User: An isoleucine juts from a loop of my target, a dTDP-4-dehydrorhamnose 3,5-epimerase from the Bacteroidota/Chlorobiota group.

The target sequence is MKEKPKIIEGGIFSDDRGTMRFVNDFRFDDIKRFYFIKHPDTSVVRAWQGHQFEKKYFYPISGSFVVAWVKIDDFENPSKDLIPEYHILSAENSEIISVPKGYANGLKALEANSELMIFSDMNLKDSDNEKKHFPSGWWLDWDEILEHK

My starting minibinder is NKEKRRLIREIVSLLVDIYYSTGDPELRRAAKAAIRRLQRSGFEYTEEELRAILRKVREIKAAQ

Predicted starting complex, target first:
Amino acid sequence: MKEKPKIIEGGIFSDDRGTMRFVNDFRFDDIKRFYFIKHPDTSVVRAWQGHQFEKKYFYPISGSFVVAWVKIDDFENPSKDLIPEYHILSAENSEIISVPKGYANGLKALEANSELMIFSDMNLKDSDNEKKHFPSGWWLDWDEILEHK
Amino acid sequence: NKEKRRLIREIVSLLVDIYYSTGDPELRRAAKAAIRRLQRSGFEYTEEELRAILRKVREIKAAQ
Repeated sequence: MKEKPKIIEGGIFSDDRGTMRFVNDFRFDDIKRFYFIKHPDTSVVRAWQGHQFEKKYFYPISGSFVVAWVKIDDFENPSKDLIPEYHILSAENSEIISVPKGYANGLKALEANSELMIFSDMNLKDSDNEKKHFPSGWWLDWDEILEHK
Repeated sequence: NKEKRRLIREIVSLLVDIYYSTGDPELRRAAKAAIRRLQRSGFEYTEEELRAILRKVREIKAAQ
């Protein structure tokens, strides 16, 4: 069965003490590492990061990001006519994007100093040995992405 | 508007499935154009319009 990207929904609870953001359906069982990405402004595009055997999860710490994904047909020579999908993550909505193995992902902040937390099911050494980079101008025109969400 | 975001996401996901699975080049081109339109301008539709589009796309997918 081919796994597809999905949104793991969470919630936000606020009271007199402050605010709790949570994603209770997220499981850490297969997570081997995490890291953070922060973009200084909206002009930065980090794409395309191809992960043949690695699953990635994206969570918004602050601000907002476009998170795009595209299923790769051939990691050595991808088709140029592949169709990406994307979703906008915002710190105002507590949710995780799950991107399975066999995809490439791309990131663009929609606000200055936006930050994501990223989880991975693969250690750094193995990830570095298998990941592929494809030019950011392939498949998606990053300047045409809607900012009203 | 979480509901519009959810509807657009579901429609686009189904259209991507159609794009990759169809053997009909006209439907393939139409699916690609619809994906781009929804990603660029999907929020200009009302929720009811998006629900109607979703029903239509489901019918097309079921016929494949």

How do they meet?

Expert: That isoleucine, the target's I83, touches Y19 on the binder's first helix and K32 and I35 on its second. All structures and binding effects here are computed, and none is measured.

User: What does R5Q+S41R+F43W do to the strength of the complex?

Expert: Nothing notable is predicted, so the starting design stays. Q5 keeps the arginine's hydrogen bond to the target's I88 backbone, W43 trades the target's K149 for L146 and H148, and R41 only grazes L146.

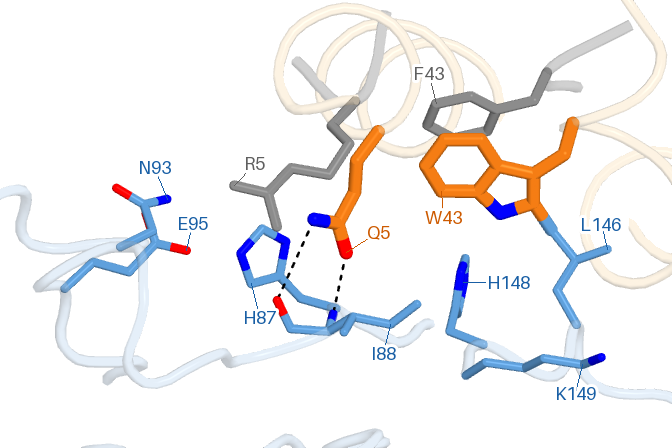
R5Q and F43W near the target's H87, I88, L146 and H148, with old side chains gray, new ones orange and target residues blue. The close-ups each come from a single predicted structure, whose polar contacts are dashed; a bond that most other predictions lack is treated as absent in the text.

User: Does D17H+R40Q outperform the starting design?

Expert: No, it is predicted to do far worse, with no reliable placement. Both mutations remove charges that form salt bridges, D17 with the target's K4 and R40 with its E144, a likely cause.

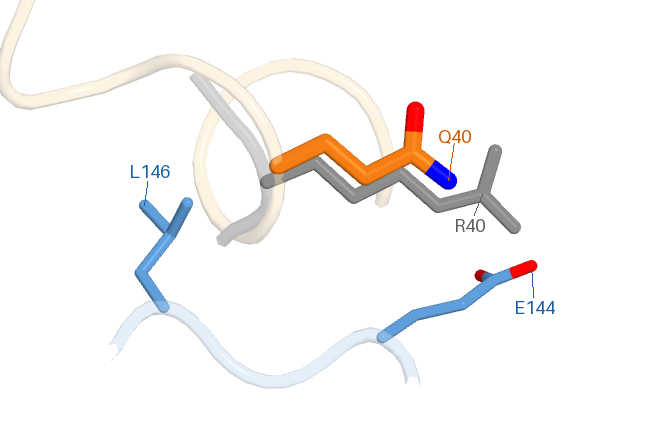
R40Q, overlaid on the earlier pose, near the target's E144 and L146.

User: Is binding diminished in R9Q+Y20I?

Expert: Yes, predicted binding falls, and the pose is uncertain. R9 hydrogen-bonds to the target's H87 and rests on I7, while Y20 lies against its L82 and bonds to the I83 backbone. The shorter replacements may not reach.

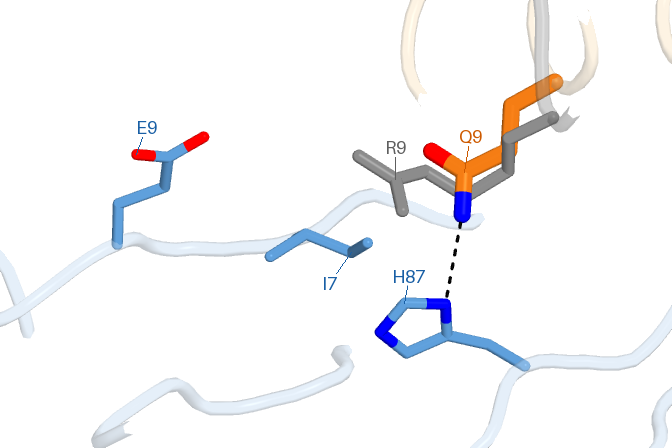
R9Q near the target's I7, E9 and H87.

User: Is D17H+Q39Y+R40K a neutral change?

Expert: No, it is predicted to be very detrimental, leaving no dependable pose. Lysine keeps the charge at 40, but D17's bridge to the target's K4 is again forfeited, and tyrosine replaces an amide that bonds to the target's P84 backbone.

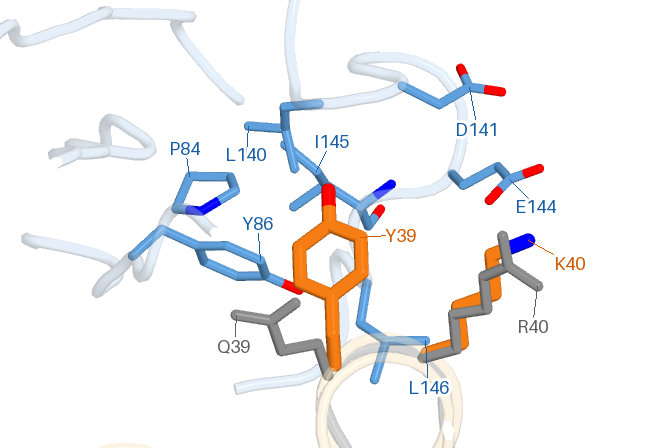
Q39Y and R40K, overlaid on the earlier pose, near the target's P84, Y86 and E144.

User: Does I35E+F43R make the binder stick better?

Expert: No, modelled binding is much worse, without a credible pose. Charges replace hydrophobic groups that rest on the target's I83 and K149, and both neighbors plausibly suit them poorly.

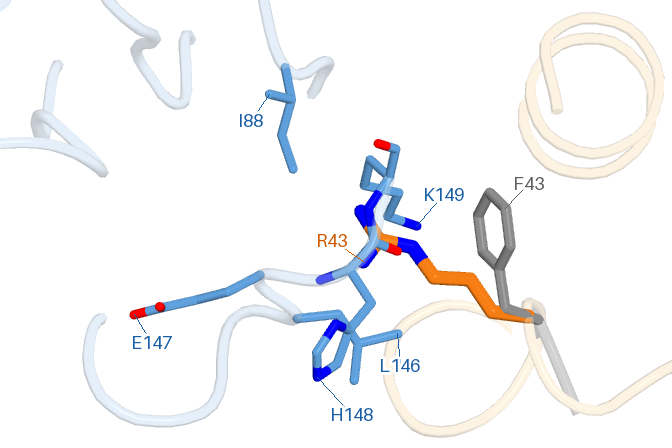
F43R, overlaid on the earlier pose, near the target's L146, H148 and K149.

User: Can Y20F+S41T be regarded as beneficial?

Expert: No, it is predicted to be highly detrimental, and its placement is unresolved. S41 has no lasting target contact, so I suspect position 20, where phenylalanine lacks a polar group for the target's I83 backbone.

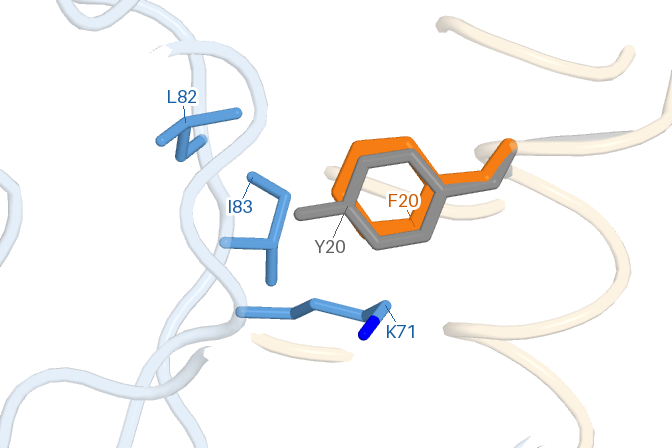
Y20F, overlaid on the earlier pose, near the target's K71, L82 and I83.

User: What does V16Y+Y20W do to the complex?

Expert: It weakens it greatly in the prediction, and no trustworthy pose emerges. V16 sits against the target's E85 and Y20 against its L82, so enlarging both may crowd the interface.

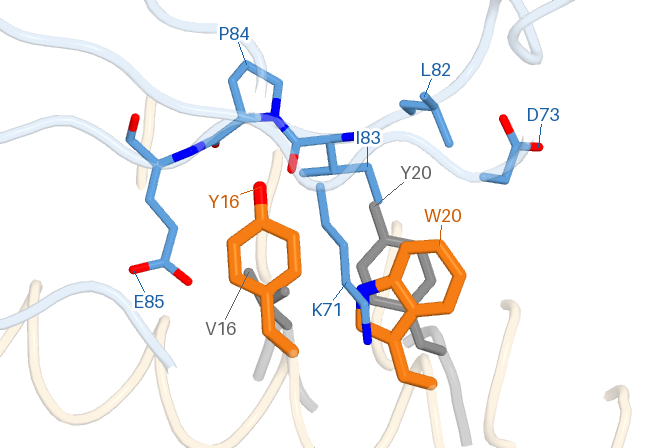
V16Y and Y20W near the target's L82, I83, P84 and E85.

User: Does Y20H+I35V+E59A outperform the starting design?

Expert: Yes, it is predicted to bind better and becomes the best design so far. H20, a smaller polar ring, keeps the target's L82 contact and I83 backbone bond, and adds packing on I83. V35 only brushes I83, A59 is off the interface, and the binder's Q39 loses hydrogen bonds. No single mutation can take the credit.

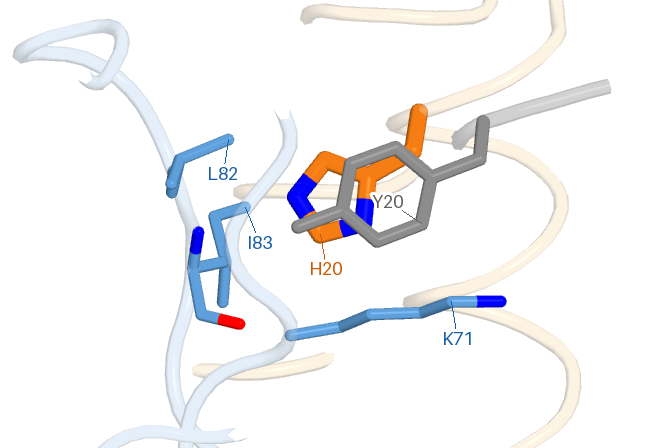
Y20H near the target's K71, L82 and I83.

User: Is binding diminished when Y19W+A31I is added?

Expert: No, predicted binding is greatly enhanced, and both mutations carry forward. Tryptophan gives up tyrosine's bond to the target's D81 backbone but spreads across D81, L82 and I83, while I31 newly grazes I83. The binder's K32 now bonds to that backbone, its R28 loses a salt bridge to D81, and its H20 leaves L82 and the I83 backbone for the target's K71. Broader coverage of the loop may outweigh the lost bonds.

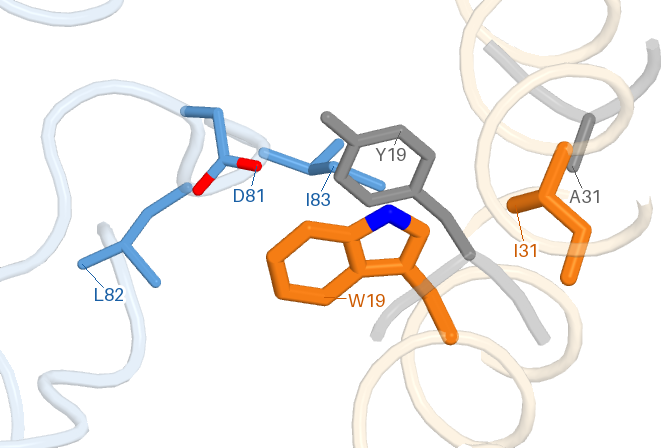
Y19W and A31I near the target's D81, L82 and I83.

User: Is Q39E+F43W neutral?

Expert: No, it is predicted to be far worse than the best design so far, with no settled pose. F43 has no persistent contact by now, whereas Q39 bonds to the target's P84 backbone. Glutamate cannot donate that hydrogen bond, which may be the problem.

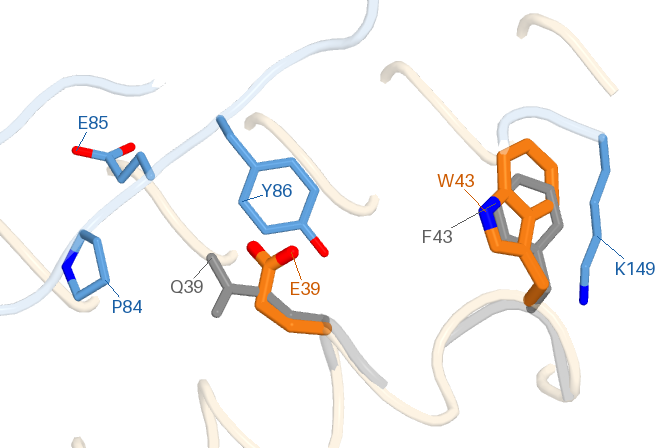
Q39E and F43W, overlaid on the earlier pose, near the target's P84, Y86 and K149.

User: Does V12L+R28W improve binding?

Expert: No, computed binding drops sharply, and the pose is unreliable. V12 rests on the target's E85, and R28 just reaches its D81. Extra bulk at either spot could interfere.

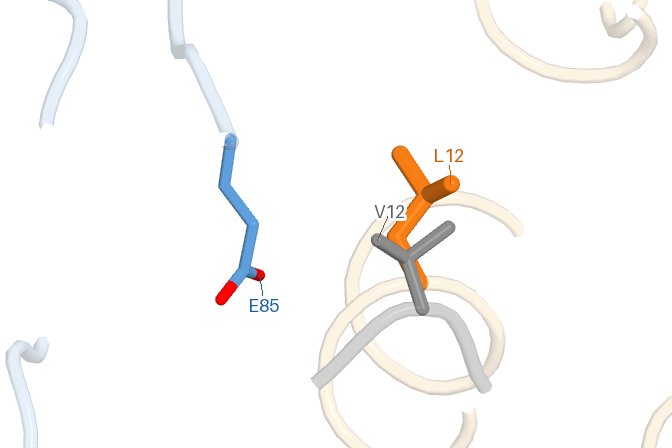
V12L near the target's E85.

User: Is R5Q+W19F+K32Y beneficial?

Expert: No, it is predicted to be very harmful, with no convincing placement. R5 only skims the target's H148 and K149, but the other mutations shrink the ring covering its D81 to I83 and remove the amine bonded to the D81 backbone. Those seem the likelier causes.

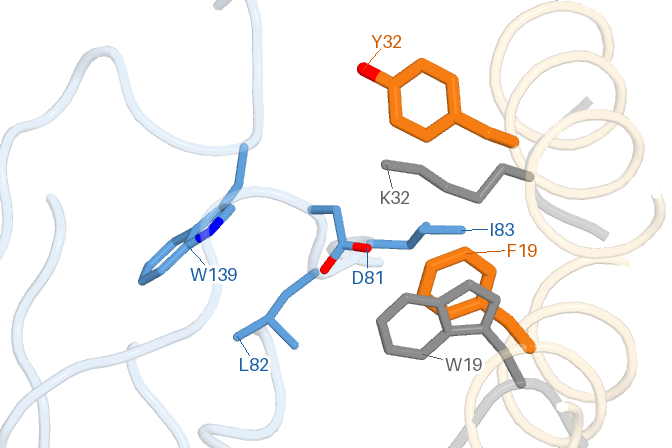
W19F and K32Y near the target's D81, L82 and I83.

User: What does K32N+R36H do to the complex?

Expert: It is expected to weaken it severely, leaving the pose in doubt. R36 has no stable target contact, whereas K32 lies along the target's I83 to reach the D81 backbone. Asparagine may be too short for both jobs.

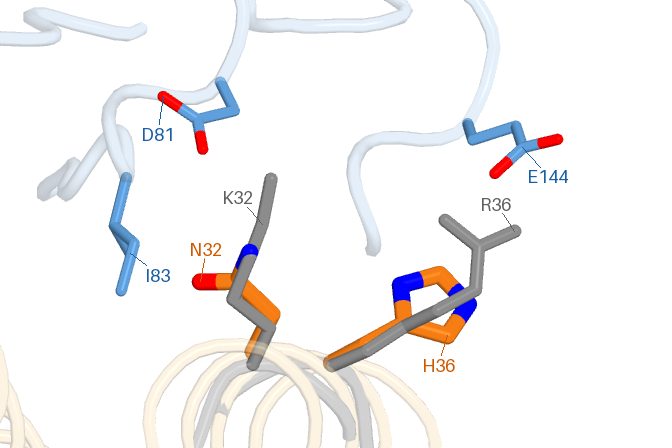
K32N and R36H, overlaid on the earlier pose, near the target's D81, I83 and E144.

User: Does R5D outperform the best design so far?

Expert: Yes, predicted binding improves, and R5D is kept. Arginine grazes the target's H148 and K149, and aspartate grazes its H87 instead. Such faint contacts explain little, though removing a positive charge near K149 might help.

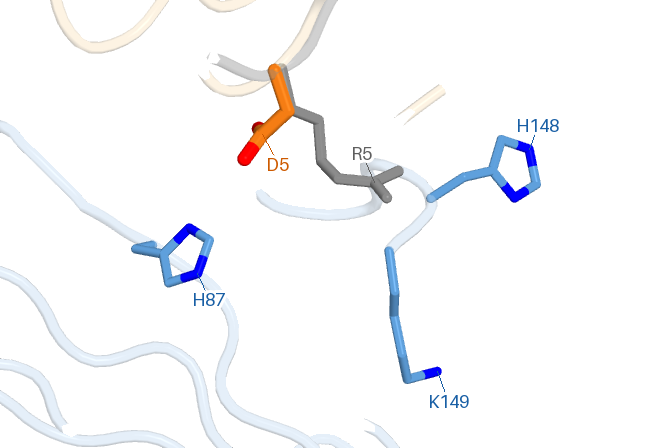
R5D near the target's H87, H148 and K149.

User: Is binding diminished by W19Y?

Expert: Yes, greatly, according to the prediction. Tyrosine hydrogen-bonds to the target's D81 but no longer packs on L82, and the binder's K32 loses its D81 backbone bond. This lone reversal shows that tryptophan matters here, probably through its wider surface.

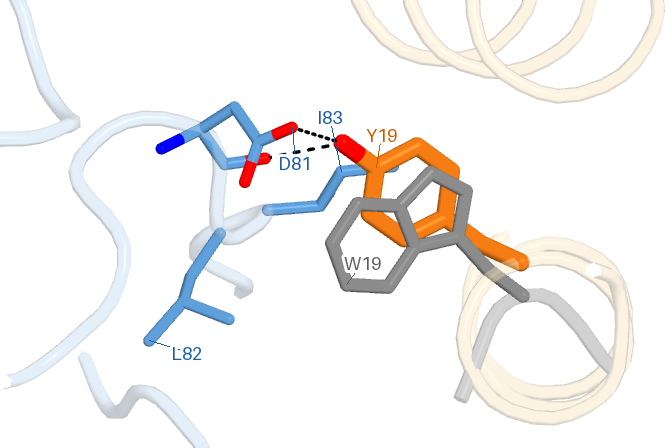
W19Y near the target's D81, L82 and I83.

User: Is R28K neutral?

Expert: Yes, it is predicted to be neutral, so R28 stays. Lysine keeps the charge and gives up only a marginal contact with the target's D81.

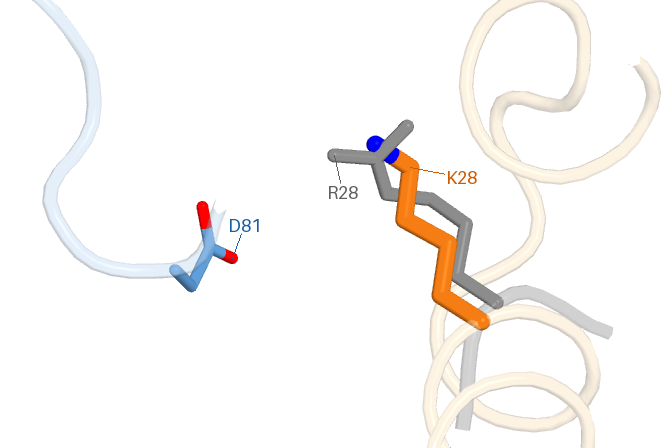
R28K near the target's D81.

User: Does D5E+S41D+E44L make the binder stick better?

Expert: No, modelled binding stays roughly level, and the mutant is not kept. E5 brushes the target's H87 as aspartate does, and positions 41 and 44 make no regular contact before or after. The binder's R40 loses its bridge to the target's E144 without evident cost.

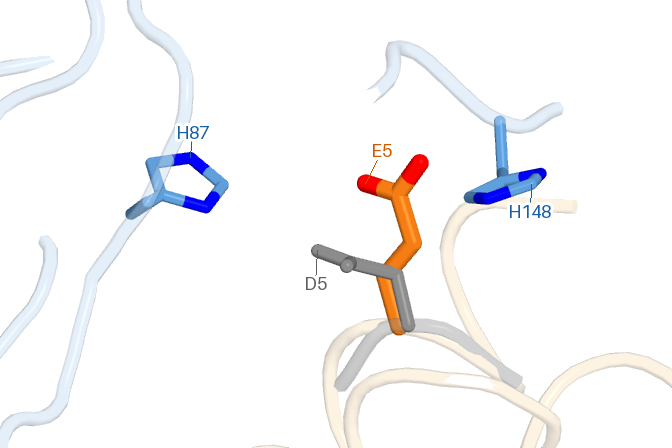
D5E near the target's H87 and H148.

User: Can V12K+W19F be regarded as beneficial?

Expert: No, it is predicted to be detrimental. F19 still touches the target's D81, L82 and I83, though with a smaller ring. K12 only grazes the target's E85, where valine packs against it. The binder's V16 also loses E85, and its K2 loses a bond to the target's N93. Either mutation could be responsible.

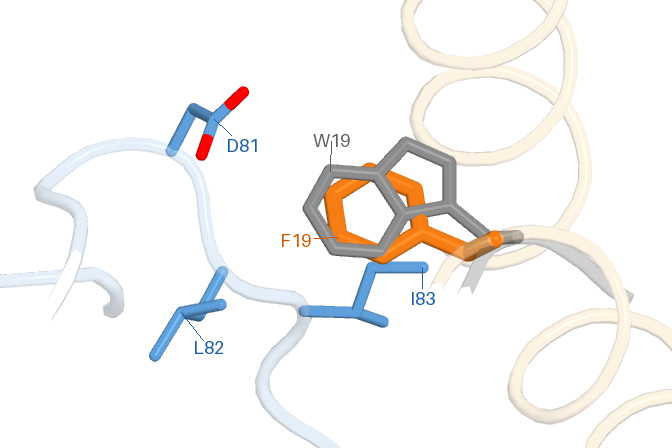
W19F near the target's D81, L82 and I83.

User: What does W19Y+I31A+Q39R do to the complex?

Expert: It weakens it greatly in the prediction. R39 preserves glutamine's contacts with the target's P84 and Y86. However, Y19 packs only on the target's I83, despite bonding to the D81 backbone, and A31 loses touch with I83. The binder's D17 also nears the like-charged E85 of the target. W19Y alone is costly, so it may account for much of this.

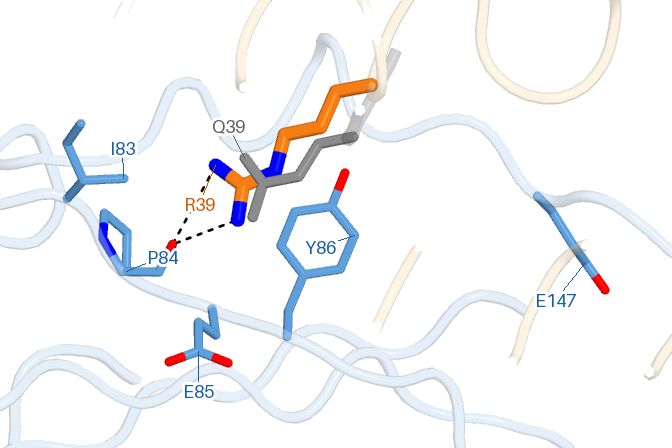
Q39R near the target's P84, E85 and Y86.

User: Which design is best overall, and what does this target want?

Expert: The best carries R5D+Y19W+Y20H+A31I+I35V+E59A. It is predicted to bind far better than the start, with a confidently modelled interface.

Its sequence is NKEKDRLIREIVSLLVDIWHSTGDPELRRAIKAAVRRLQRSGFEYTEEELRAILRKVRAIKAAQ

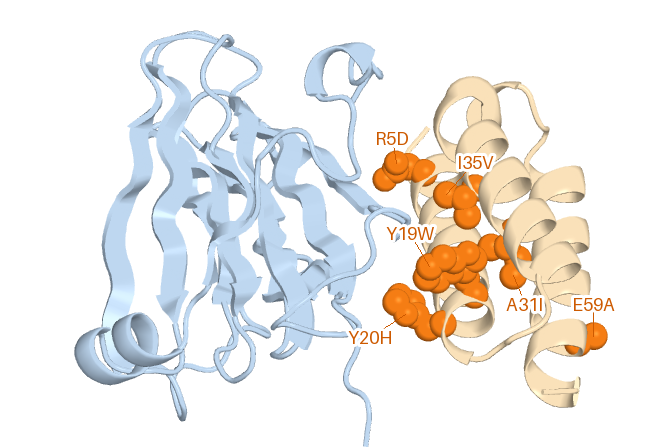
The final complex, with the target pale blue, the binder pale orange and side chains that differ from the start as orange spheres.

The predictions favor enclosing the target's D81 to I83 loop with a broad tryptophan at binder position 19, a long lysine at 32 and a small hydrophobic residue at 35. They favor compact valines at 12 and 16 against the target's E85, a polar ring such as histidine at 20, and a hydrogen-bond donor at 39 for its P84 backbone.

Around that core, the binder's S13 and D17 engage the target's K4, its R9 engages H87, and its K2 engages N93. The bridge from binder R40 to the target's E144 looks less essential, and an acid is preferred to arginine at binder position 5.

The clearest thing to avoid is tyrosine in place of W19. Added bulk at 12 or 16, acids at 35 or 39, and replacing D17 or K32 also look unfavorable, though those changes appear only alongside other mutations.